# Designing an antibody Fv against an AlpA family regulator

The target is an AlpA family transcriptional regulator from Paraburkholderia, possibly a single domain of it.

Target sequence: MSASKQHKGLRVGCTAAKLGIGISSVWHRAKTEPDFPLPIKIGANTTIWIESELDEYIERQIAKTRGTAHAPISSKTGA

Starting Fv, with each chain numbered sequentially: VH: EVQLVESGGGLVQPGGSLRLSCAASGFDFSFYAMHWVRQAPGKGLEWVAATIPFFDSITYADSVKGRFTISADTSKNTAYLQMNSLRAEDTAVYYCARGSSSSRSTLHYWGQGTLVTVSS VL: DIQMTQSPSSLSASVGDRVTITCRASQSIDDYLAWYQQKPGKAPKLLIYSADDLQSGVPSRFSGSRSGTDFTLTISSLQPEDFATYYCQQSYGPLTFGQGTKVEIK

The two are predicted to dock like this:
């Protein structure tokens, strides 16, 4: 989680594209996976995912598959 | 600041009913997992139920299925636990707790608890 | 349900000691394991999530590790404020906690 970065919100289509999965899979994972980022509502009917939370999710999936690694090249600044 | 305040605890006879409330403030809880966790006097923690209001997602511990109902009213930023058919073993302090947006079942925020006593 | 077996149920240690608490899952739970600290009359406080990630604001003397279905919380140098009961909690399925470990000063 980055407190000092400008947050980028992704609607479900861009979230699906970022993760390389279908839109229905984004919703299914959001509903059922304990580590999949929950979306936020930024208006009456606008739902987004925070890109940095999606990046962290990808890093956790990488770690699970390939073993634990030091901070990834594209990750946030330490501390 | 994030705050969770439980209310509705009290003394109730076996077989009775009680409704607990968890009033959330400092955030829109629609998109967070809200949990109830209880602790009997001198005992450990026991998870009871969870909901994610946006998804109408609800789960229960086996020990309370069929007797307890978790719900939420997002317009009031409040989660509820309706407890029916209460038993002596339901006597506990009941905490509400919130997950994070990226880890729904890691309980980052807790209320201070409300005591439920089930006794003749 | 996934059962979490925590050991020991209590221990006595001196300030400065290395303290180790173990939690065993009844099945594979990946790294869906958190550790909490609870002091008398207070709600639990999150220490470790995802088995080995330190929660913000938690002293670095606390660490977590995993070996298969065995999880360990380590306090590298026990401090007076570390008197508490510690719980593990899995989130792979419906949440369950270990029985707790009470840490007392000698």
């Amino acid at each position: 989680m980055s407190a000092s970065k400008q947050h980028k919100g992704l609607r479900v289509g861009c979230t699906a594209a970022k993760l390389g999965i279908g839109i229905s899979s984004v919703w299914h994972r959001a509903k059922t996976e304990p580590d999949f980022p929950l979306p936020i509502k930024i208006g009456a009917n606008t739902t987004i995912w925070i890109e940095s939370e999606l990046d962290e999710y990808i890093e956790r999936q990488i770690a699970k598959t390939r073993g634990t690694a030091h901070a990834p090249i594209s990750s946030k600044t330490g501390a | 600041e994030v705050q969770l305040v439980e209310s509705g605890g009290g003394l109730v006879q076996p077989g009775g009913s009680l409704r607990l409330s968890c009033a959330a403030s400092g955030f829109d809880f629609s998109f967070y997992a809200m949990h109830w966790v209880r602790q009997a006097p001198g005992k450990g923690l026991e998870w009871v139920a969870a909901t994610i209001p946006f998804f109408d997602s609800i789960t229960y511990a086996d020990s309370v299925k069929g007797r307890f109902t978790i719900s939420a009213d997002t317009s009031k930023n409040t989660a509820y636990l309706q407890m029916n058919s209460l038993r002596a073993e339901d006597t506990a302090v009941y905490y509400c707790a919130r997950g994070s947006s990226s880890s729904r079942s890691t309980l980052h925020y807790w209320g201070q608890g409300t005591l439920v006593t089930v006794s003749s | 349900d996934i059962q979490m077996t925590q050991s020991p149920s209590s221990l006595s240690a001196s300030v400065g000691d290395r303290v180790t608490i173990t939690c065993r899952a009844s099945q594979s739970i990946d790294d869906y394991l958190a550790w909490y600290q609870q002091k008398p009359g207070k709600a639990p406080k999150l220490l470790i999530y995802s088995a080995d990630d330190l929660q913000s604001g938690v002293p670095s003397r606390f660490s977590g590790s995993r070996s298969g279905t065995d999880f360990t919380l380590t306090i590298s140098s026990l401090q007076p404020e570390d008197f508490a009961t510690y719980y593990c909690q899995q989130s792979y399925g419906p949440l369950t906690f270990g029985q707790g470990t009470k840490v007392e000063i000698k």

Every structure and outcome described here is computed, and none has been measured.

## 1. Heavy Ser102Thr/Ser105Asn

The first mutant changes two serines in CDR-H3. The starting Fv cannot be placed reliably on the target, so neither has a known contact.

Predicted binding is improved, and the mutant becomes the parent sequence. Heavy Thr102 rests against target Glu53, while heavy Asn105 only brushes target Pro34. The extra methyl group of threonine may add packing or steady the loop, but the contributions of the two edits cannot be separated.

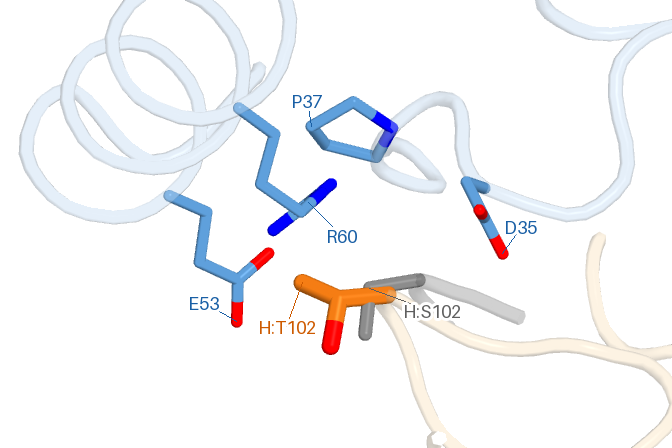
Heavy Ser102Thr near target Asp35, Pro37, Glu53 and Arg60, with the old side chain gray, the new one orange and target residues blue. Each close-up shows one of several predicted models, with close polar atoms joined by dashes; the text goes by what most predictions agree on, which may be fewer bonds.

## 2. Heavy Arg104Thr

Heavy Arg104, in CDR-H3, hydrogen bonds to the backbone of target Ala30, Lys31 and Glu33. It also lies against target Pro34, with which it shares a main-chain hydrogen bond.

With threonine here, predicted binding is greatly reduced, and the parent sequence is kept. The model no longer settles on a binding mode. A target helix ends at this spot, where exposed carbonyl oxygens would suit a positive group with several hydrogen bond donors. Threonine probably has too little reach and too few donors to substitute.

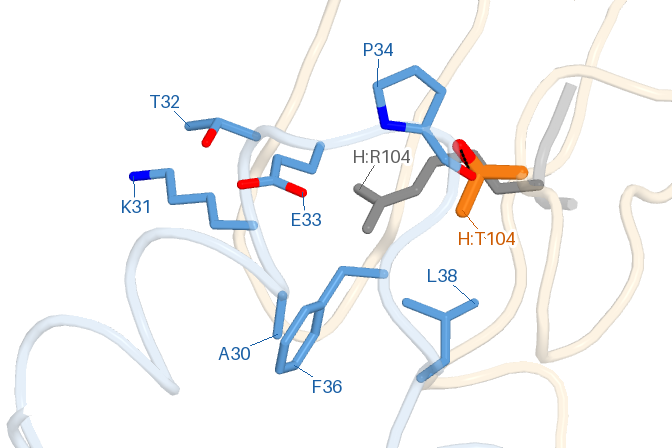
Heavy Arg104Thr beside target Ala30, Lys31, Glu33 and Pro34.

## 3. Heavy Ser101Trp

Also in CDR-H3, heavy Ser101 makes a main-chain hydrogen bond with target Leu38 and another hydrogen bond to target Glu53.

The edit leaves predicted binding sharply reduced and is discarded. No dependable complex emerges, so tryptophan's contacts are unknown. Its broad, rigid ring may be unable to fit without disturbing the backbone pairing or the bond to the glutamate.

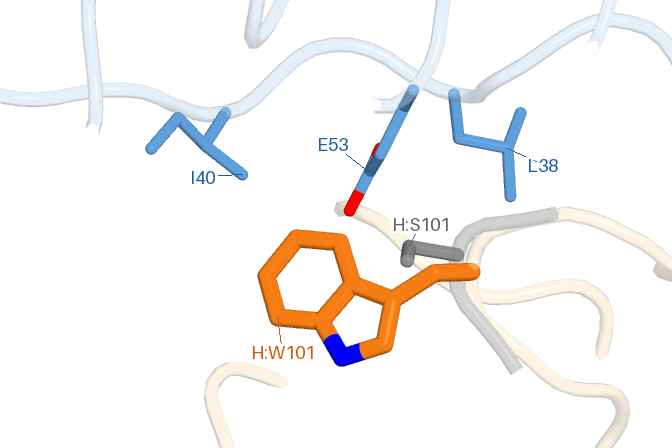
Heavy Ser101Trp with target Leu38, Ile40 and Glu53.

## 4. Heavy Phe31Tyr

This edit adds a hydroxyl group to a CDR-H1 ring that contacts target Trp27, Pro39, Lys41 and Thr47.

Predicted binding is greatly improved, making this the new parent sequence. The Fv shifts on the target, and heavy Tyr31 now lies against target Ile40 and Lys41. In CDR-H2, heavy Phe54 gains target Pro39 and Lys41, and heavy Phe55 gains target Leu38, which heavy Tyr32 leaves. A more polar residue at position 31 may favor this arrangement, so the benefit could lie largely in the repositioned neighbors.

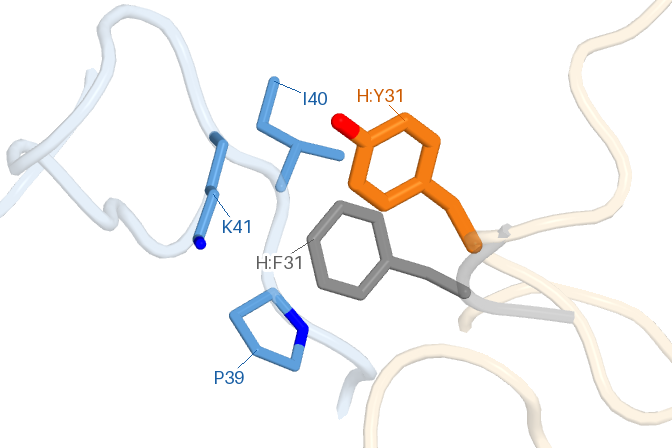
Heavy Phe31Tyr near target Pro39, Ile40 and Lys41, with the old binder laid onto the new pose.

## 5. Heavy Ser101Arg

Heavy Ser101 still pairs with the backbone of target Leu38 and hydrogen bonds to target Glu53. This mutant gives it a long, positively charged side chain.

The result is improved predicted binding, and the edit joins the parent sequence. Heavy Arg101 keeps the main-chain pairing, adds a hydrogen bond to the Leu38 backbone and forms a salt bridge with Glu53. It packs against both residues and target Ile40. Heavy Ile52 also gains contact with target Leu38, and heavy Phe54 with target Ile40.

Size alone therefore does not explain the tryptophan result. Arginine can probably bend along the nonpolar surface and deliver its charge to the glutamate, which an indole ring cannot do.

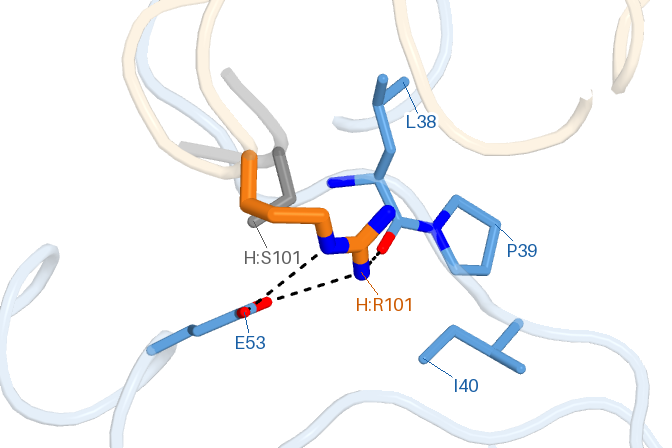
Heavy Ser101Arg with target Leu38, Pro39, Ile40 and Glu53.

## 6. Heavy Ser103His/light Tyr32Phe

Heavy Ser103, in CDR-H3, grazes target Pro34 and Asp35. Light Tyr32, in CDR-L1, sits against the same pair and hydrogen bonds to target Lys64.

Predicted binding is essentially unchanged, so the parent sequence stays. Heavy His103 reaches target Arg60, and light Phe32 keeps its packing without the hydrogen bond. Heavy Ile52 loses target Leu38. Either both edits matter little or their effects cancel.

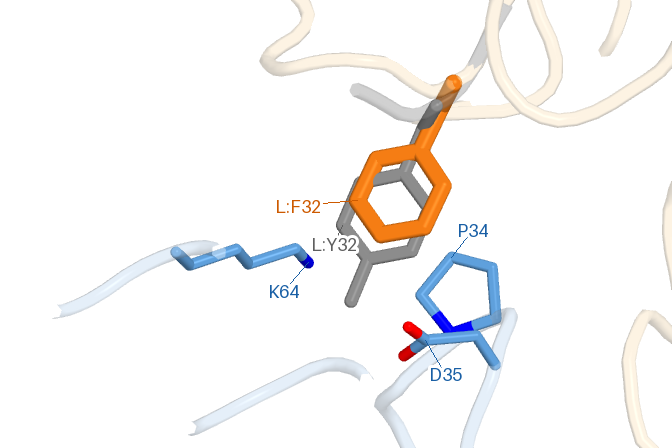
Light Tyr32Phe beside target Pro34, Asp35 and Lys64.

## 7. Heavy Ser103His

Here the histidine edit is made alone, replacing the serine that lightly touches target Pro34 and Asp35.

It leaves predicted binding about the same and is not retained. The histidine again meets target Arg60, and heavy Ile52 again parts from target Leu38. One contact seems to be traded for another without net benefit.

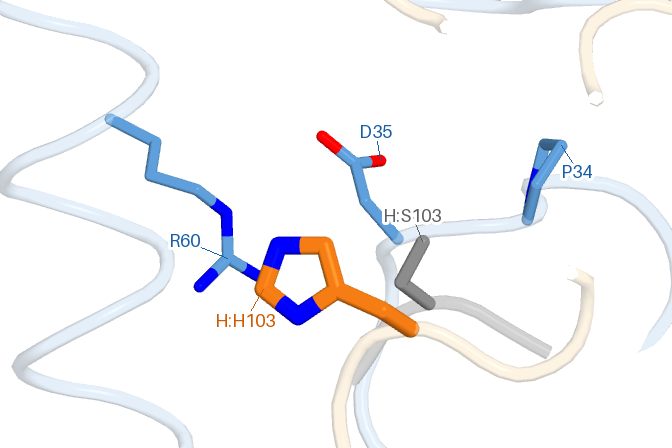
Heavy Ser103His near target Pro34, Asp35 and Arg60.

## 8. Light Tyr32Phe

This mutant removes only the hydroxyl of light Tyr32, which contacts target Pro34 and Asp35 and hydrogen bonds to target Lys64.

Predicted binding is effectively unchanged, and tyrosine remains in the parent sequence. Phenylalanine preserves the packing but cannot bond to the lysine. That bond appears dispensable, perhaps because water serves the lysine equally well. Each edit of mutant 6 is thus roughly neutral by itself.

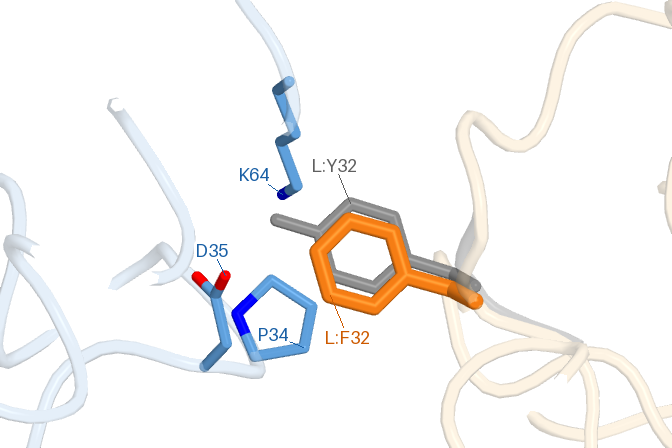
Light Tyr32Phe with target Pro34, Asp35 and Lys64.

## 9. Heavy Ala33Leu/Arg101Ser

Heavy Ala33, in CDR-H1, just reaches target Leu38. Heavy Arg101 hydrogen bonds to that residue's backbone, packs against it and target Ile40, and forms a salt bridge with target Glu53.

Together the edits give greatly reduced predicted binding, and neither is kept. The Fv no longer docks in a reliable position. Losing arginine presumably costs something, but mutant 4 docks with serine there and differs from this one only at heavy position 33. The leucine therefore probably disrupts the complex, perhaps by crowding target Leu38 or the neighboring antibody loops.

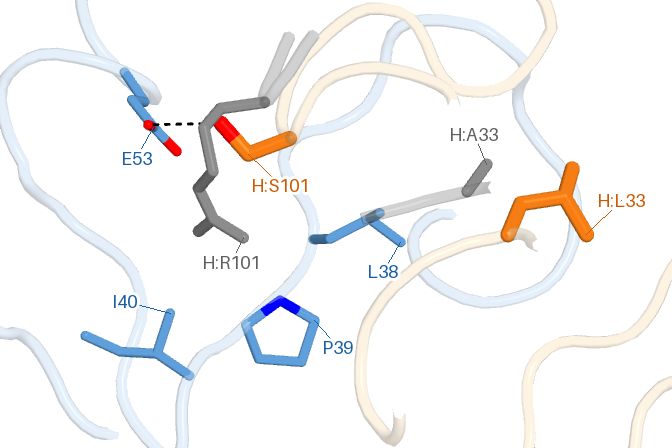
Heavy Ala33Leu/Arg101Ser near target Leu38, Pro39, Ile40 and Glu53.

## 10. Light Asp30His

Light Asp30, in CDR-L1, lies against target Lys64 and forms a salt bridge with it.

Histidine leaves predicted binding nearly unchanged, and the parent sequence stands. The new residue makes no lasting target contact, and light Asp31 also loses its salt bridge to Lys64. These ion pairs seem to contribute little, as is common when charged groups remain surrounded by water.

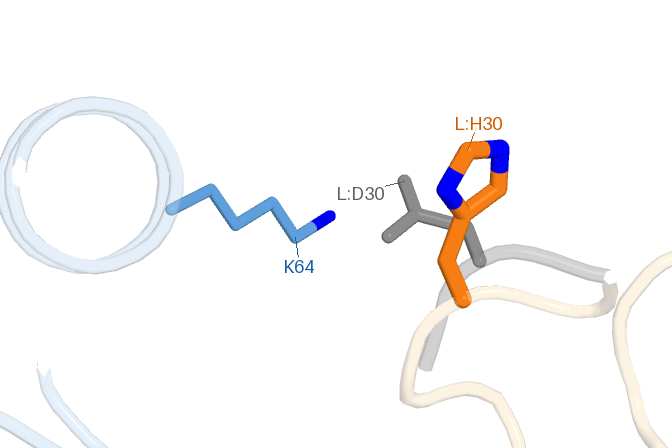
Light Asp30His beside target Lys64.

## 11. Heavy Met34Ile

Heavy Met34 belongs to CDR-H1 but has no persistent contact with the target.

There is no appreciable change in predicted binding, and the edit is set aside. Isoleucine does not engage the target either. This position usually faces the antibody core, where one hydrophobic residue can plausibly replace another.

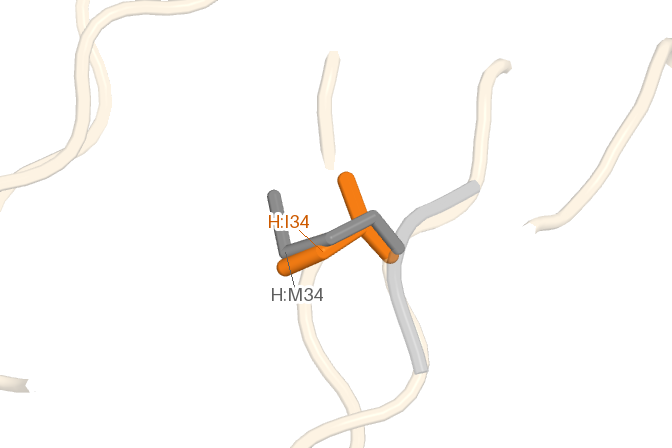
Heavy Met34Ile, with no target residue close enough to be drawn.

## 12. Heavy Phe55Glu/light Ser50Arg

Heavy Phe55, in CDR-H2, covers target Trp27, Ala30, Lys31, Leu38 and Pro39. Light Ser50, in CDR-L2, makes glancing contact with target Arg60.

Predicted binding is strongly reduced, so the parent sequence is retained. Heavy Glu55 only skims target Ala30, Leu38 and Pro39. Light Arg50 contacts target Asp35 and Arg60, gaining a salt bridge to the first but placing like charges together at the second. Heavy Ile52 loses target Leu38, and light Tyr32 loses its hydrogen bond to target Lys64.

A carboxylate is a poor match for a largely nonpolar patch, and the two arginines may repel. Either edit, or both, could account for the decline.

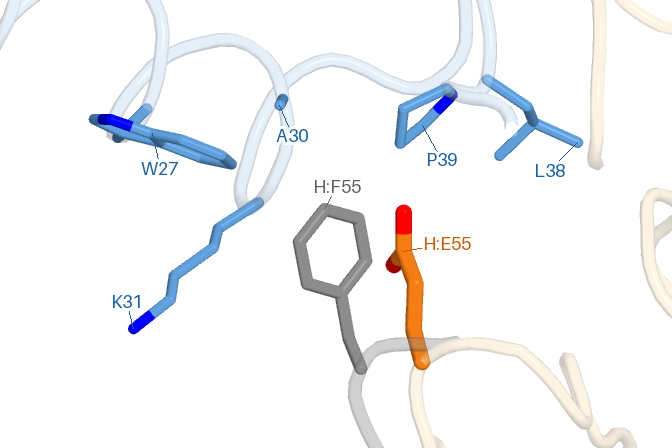
Heavy Phe55Glu with target Trp27, Ala30, Lys31, Leu38 and Pro39.

## 13. Heavy Phe54Leu/light Asp30Tyr

The CDR-H2 ring of heavy Phe54 spans target Pro39, Ile40 and Lys41, while light Asp30 forms its salt bridge with target Lys64.

This mutant shows reduced predicted binding and is dropped. Heavy Leu54 reaches only Pro39. Heavy Ile52 loses target Leu38, and heavy Arg101 loses target Ile40. Light Tyr30 contacts target Thr68, and light Tyr32 gains packing against Lys64, but both salt bridges to that lysine disappear.

Mutant 10 tolerated losing those bridges, which points toward the smaller side chain at heavy position 54. Neither edit is tested alone, however.

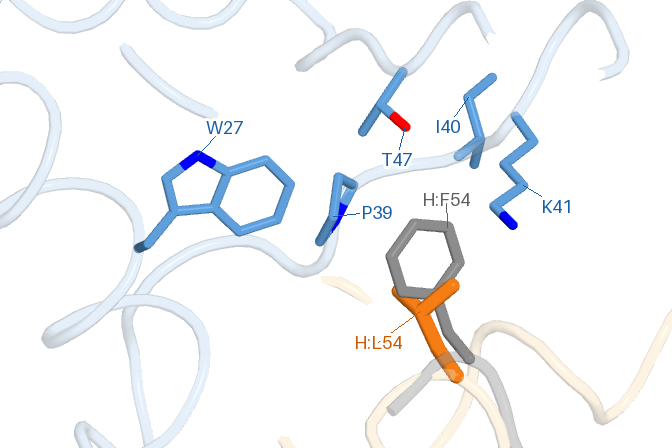
Heavy Phe54Leu near target Trp27, Pro39, Ile40, Lys41 and Thr47.

## 14. Light Tyr32Ile

This edit puts a branched aliphatic residue in place of the tyrosine that contacts target Pro34 and Asp35 and hydrogen bonds to target Lys64.

Predicted binding stays much the same, as it did with phenylalanine, and the edit is not adopted. Isoleucine still packs against Pro34 and Asp35, without the hydrogen bond. Nonpolar contact appears sufficient here, with or without a ring.

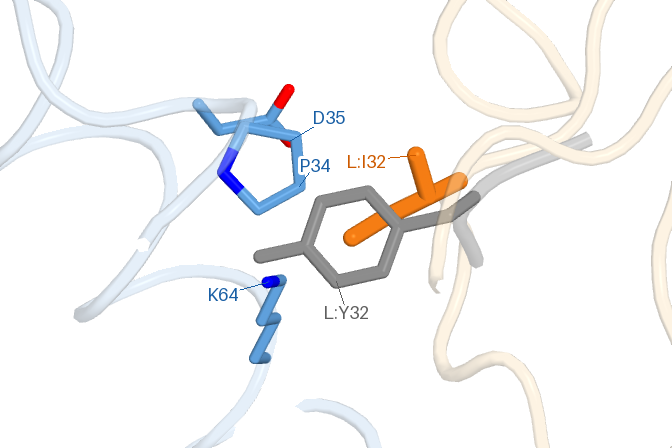
Light Tyr32Ile beside target Pro34, Asp35 and Lys64.

## 15. Heavy Tyr31Gln

In the current parent sequence, heavy Tyr31 lies against target Ile40 and Lys41 and hydrogen bonds to the Lys41 backbone.

With glutamine, predicted binding is essentially unchanged, and tyrosine is kept. Heavy Gln31 contacts only Ile40. Heavy Phe54 gains target Trp27 and Thr47, while heavy Ile52 and Phe55 lose target Leu38. Neither the ring nor its hydrogen bond seems essential. Tyrosine and glutamine both have a polar tip that phenylalanine lacks, although the contacts do not establish this as the cause.

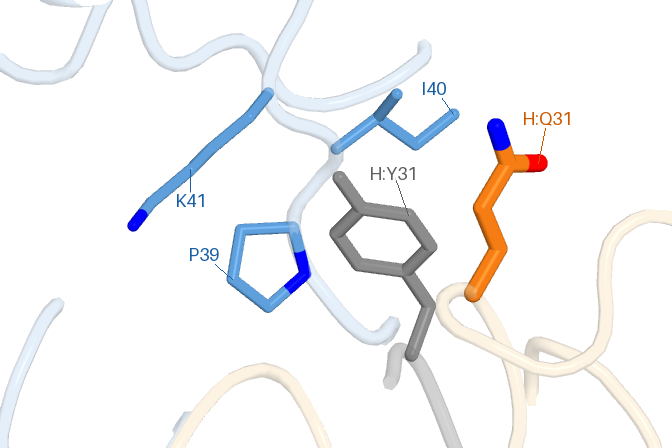
Heavy Tyr31Gln near target Pro39, Ile40 and Lys41.

## What the target wants from a binder

The best design is mutant 5, which carries heavy Phe31Tyr/Ser101Arg/Ser102Thr/Ser105Asn and the original light chain. Its predicted binding is greatly improved over the start, and its interface is modelled with confidence.

Final sequence: VH: EVQLVESGGGLVQPGGSLRLSCAASGFDFSYYAMHWVRQAPGKGLEWVAATIPFFDSITYADSVKGRFTISADTSKNTAYLQMNSLRAEDTAVYYCARGSRTSRNTLHYWGQGTLVTVSS VL: DIQMTQSPSSLSASVGDRVTITCRASQSIDDYLAWYQQKPGKAPKLLIYSADDLQSGVPSRFSGSRSGTDFTLTISSLQPEDFATYYCQQSYGPLTFGQGTKVEIK

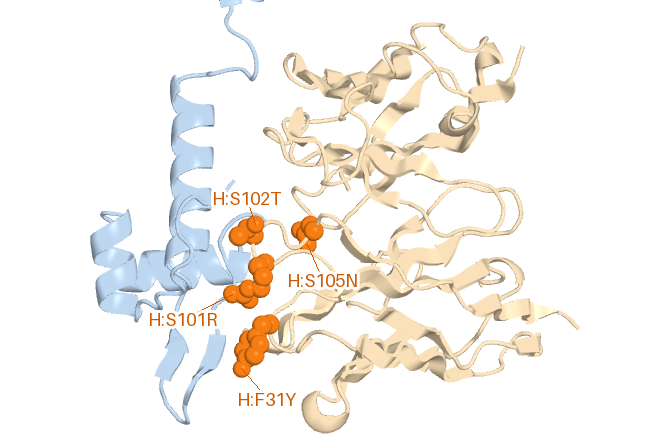
The final complex, with the target pale blue, the binder pale orange and side chains that differ from the start as orange spheres.

The predictions favor two arginines in CDR-H3. Heavy Arg104 bonds to the target backbone at Ala30, Glu33, Pro34 and Phe36, while heavy Arg101 links the Leu38 backbone to the charge of target Glu53. Between them, heavy Thr102 contacts target Pro37, Glu53 and Arg60.

They also favor keeping large nonpolar side chains at heavy positions 54 and 55, over target Trp27, Ala30 and Leu38 through Lys41, though this evidence comes from double mutants. Heavy position 31 appears to prefer a polar tip, and heavy position 33 a small residue. Heavy position 103 and light positions 30 and 32 are more permissive, and the bonds to target Lys64 seem to add little.

The predictions argue against a short side chain at heavy position 104, a bulky ring at 101 and leucine at 33. Less certainly, they also discourage an acidic residue at heavy position 55 and a positive charge beside target Arg60.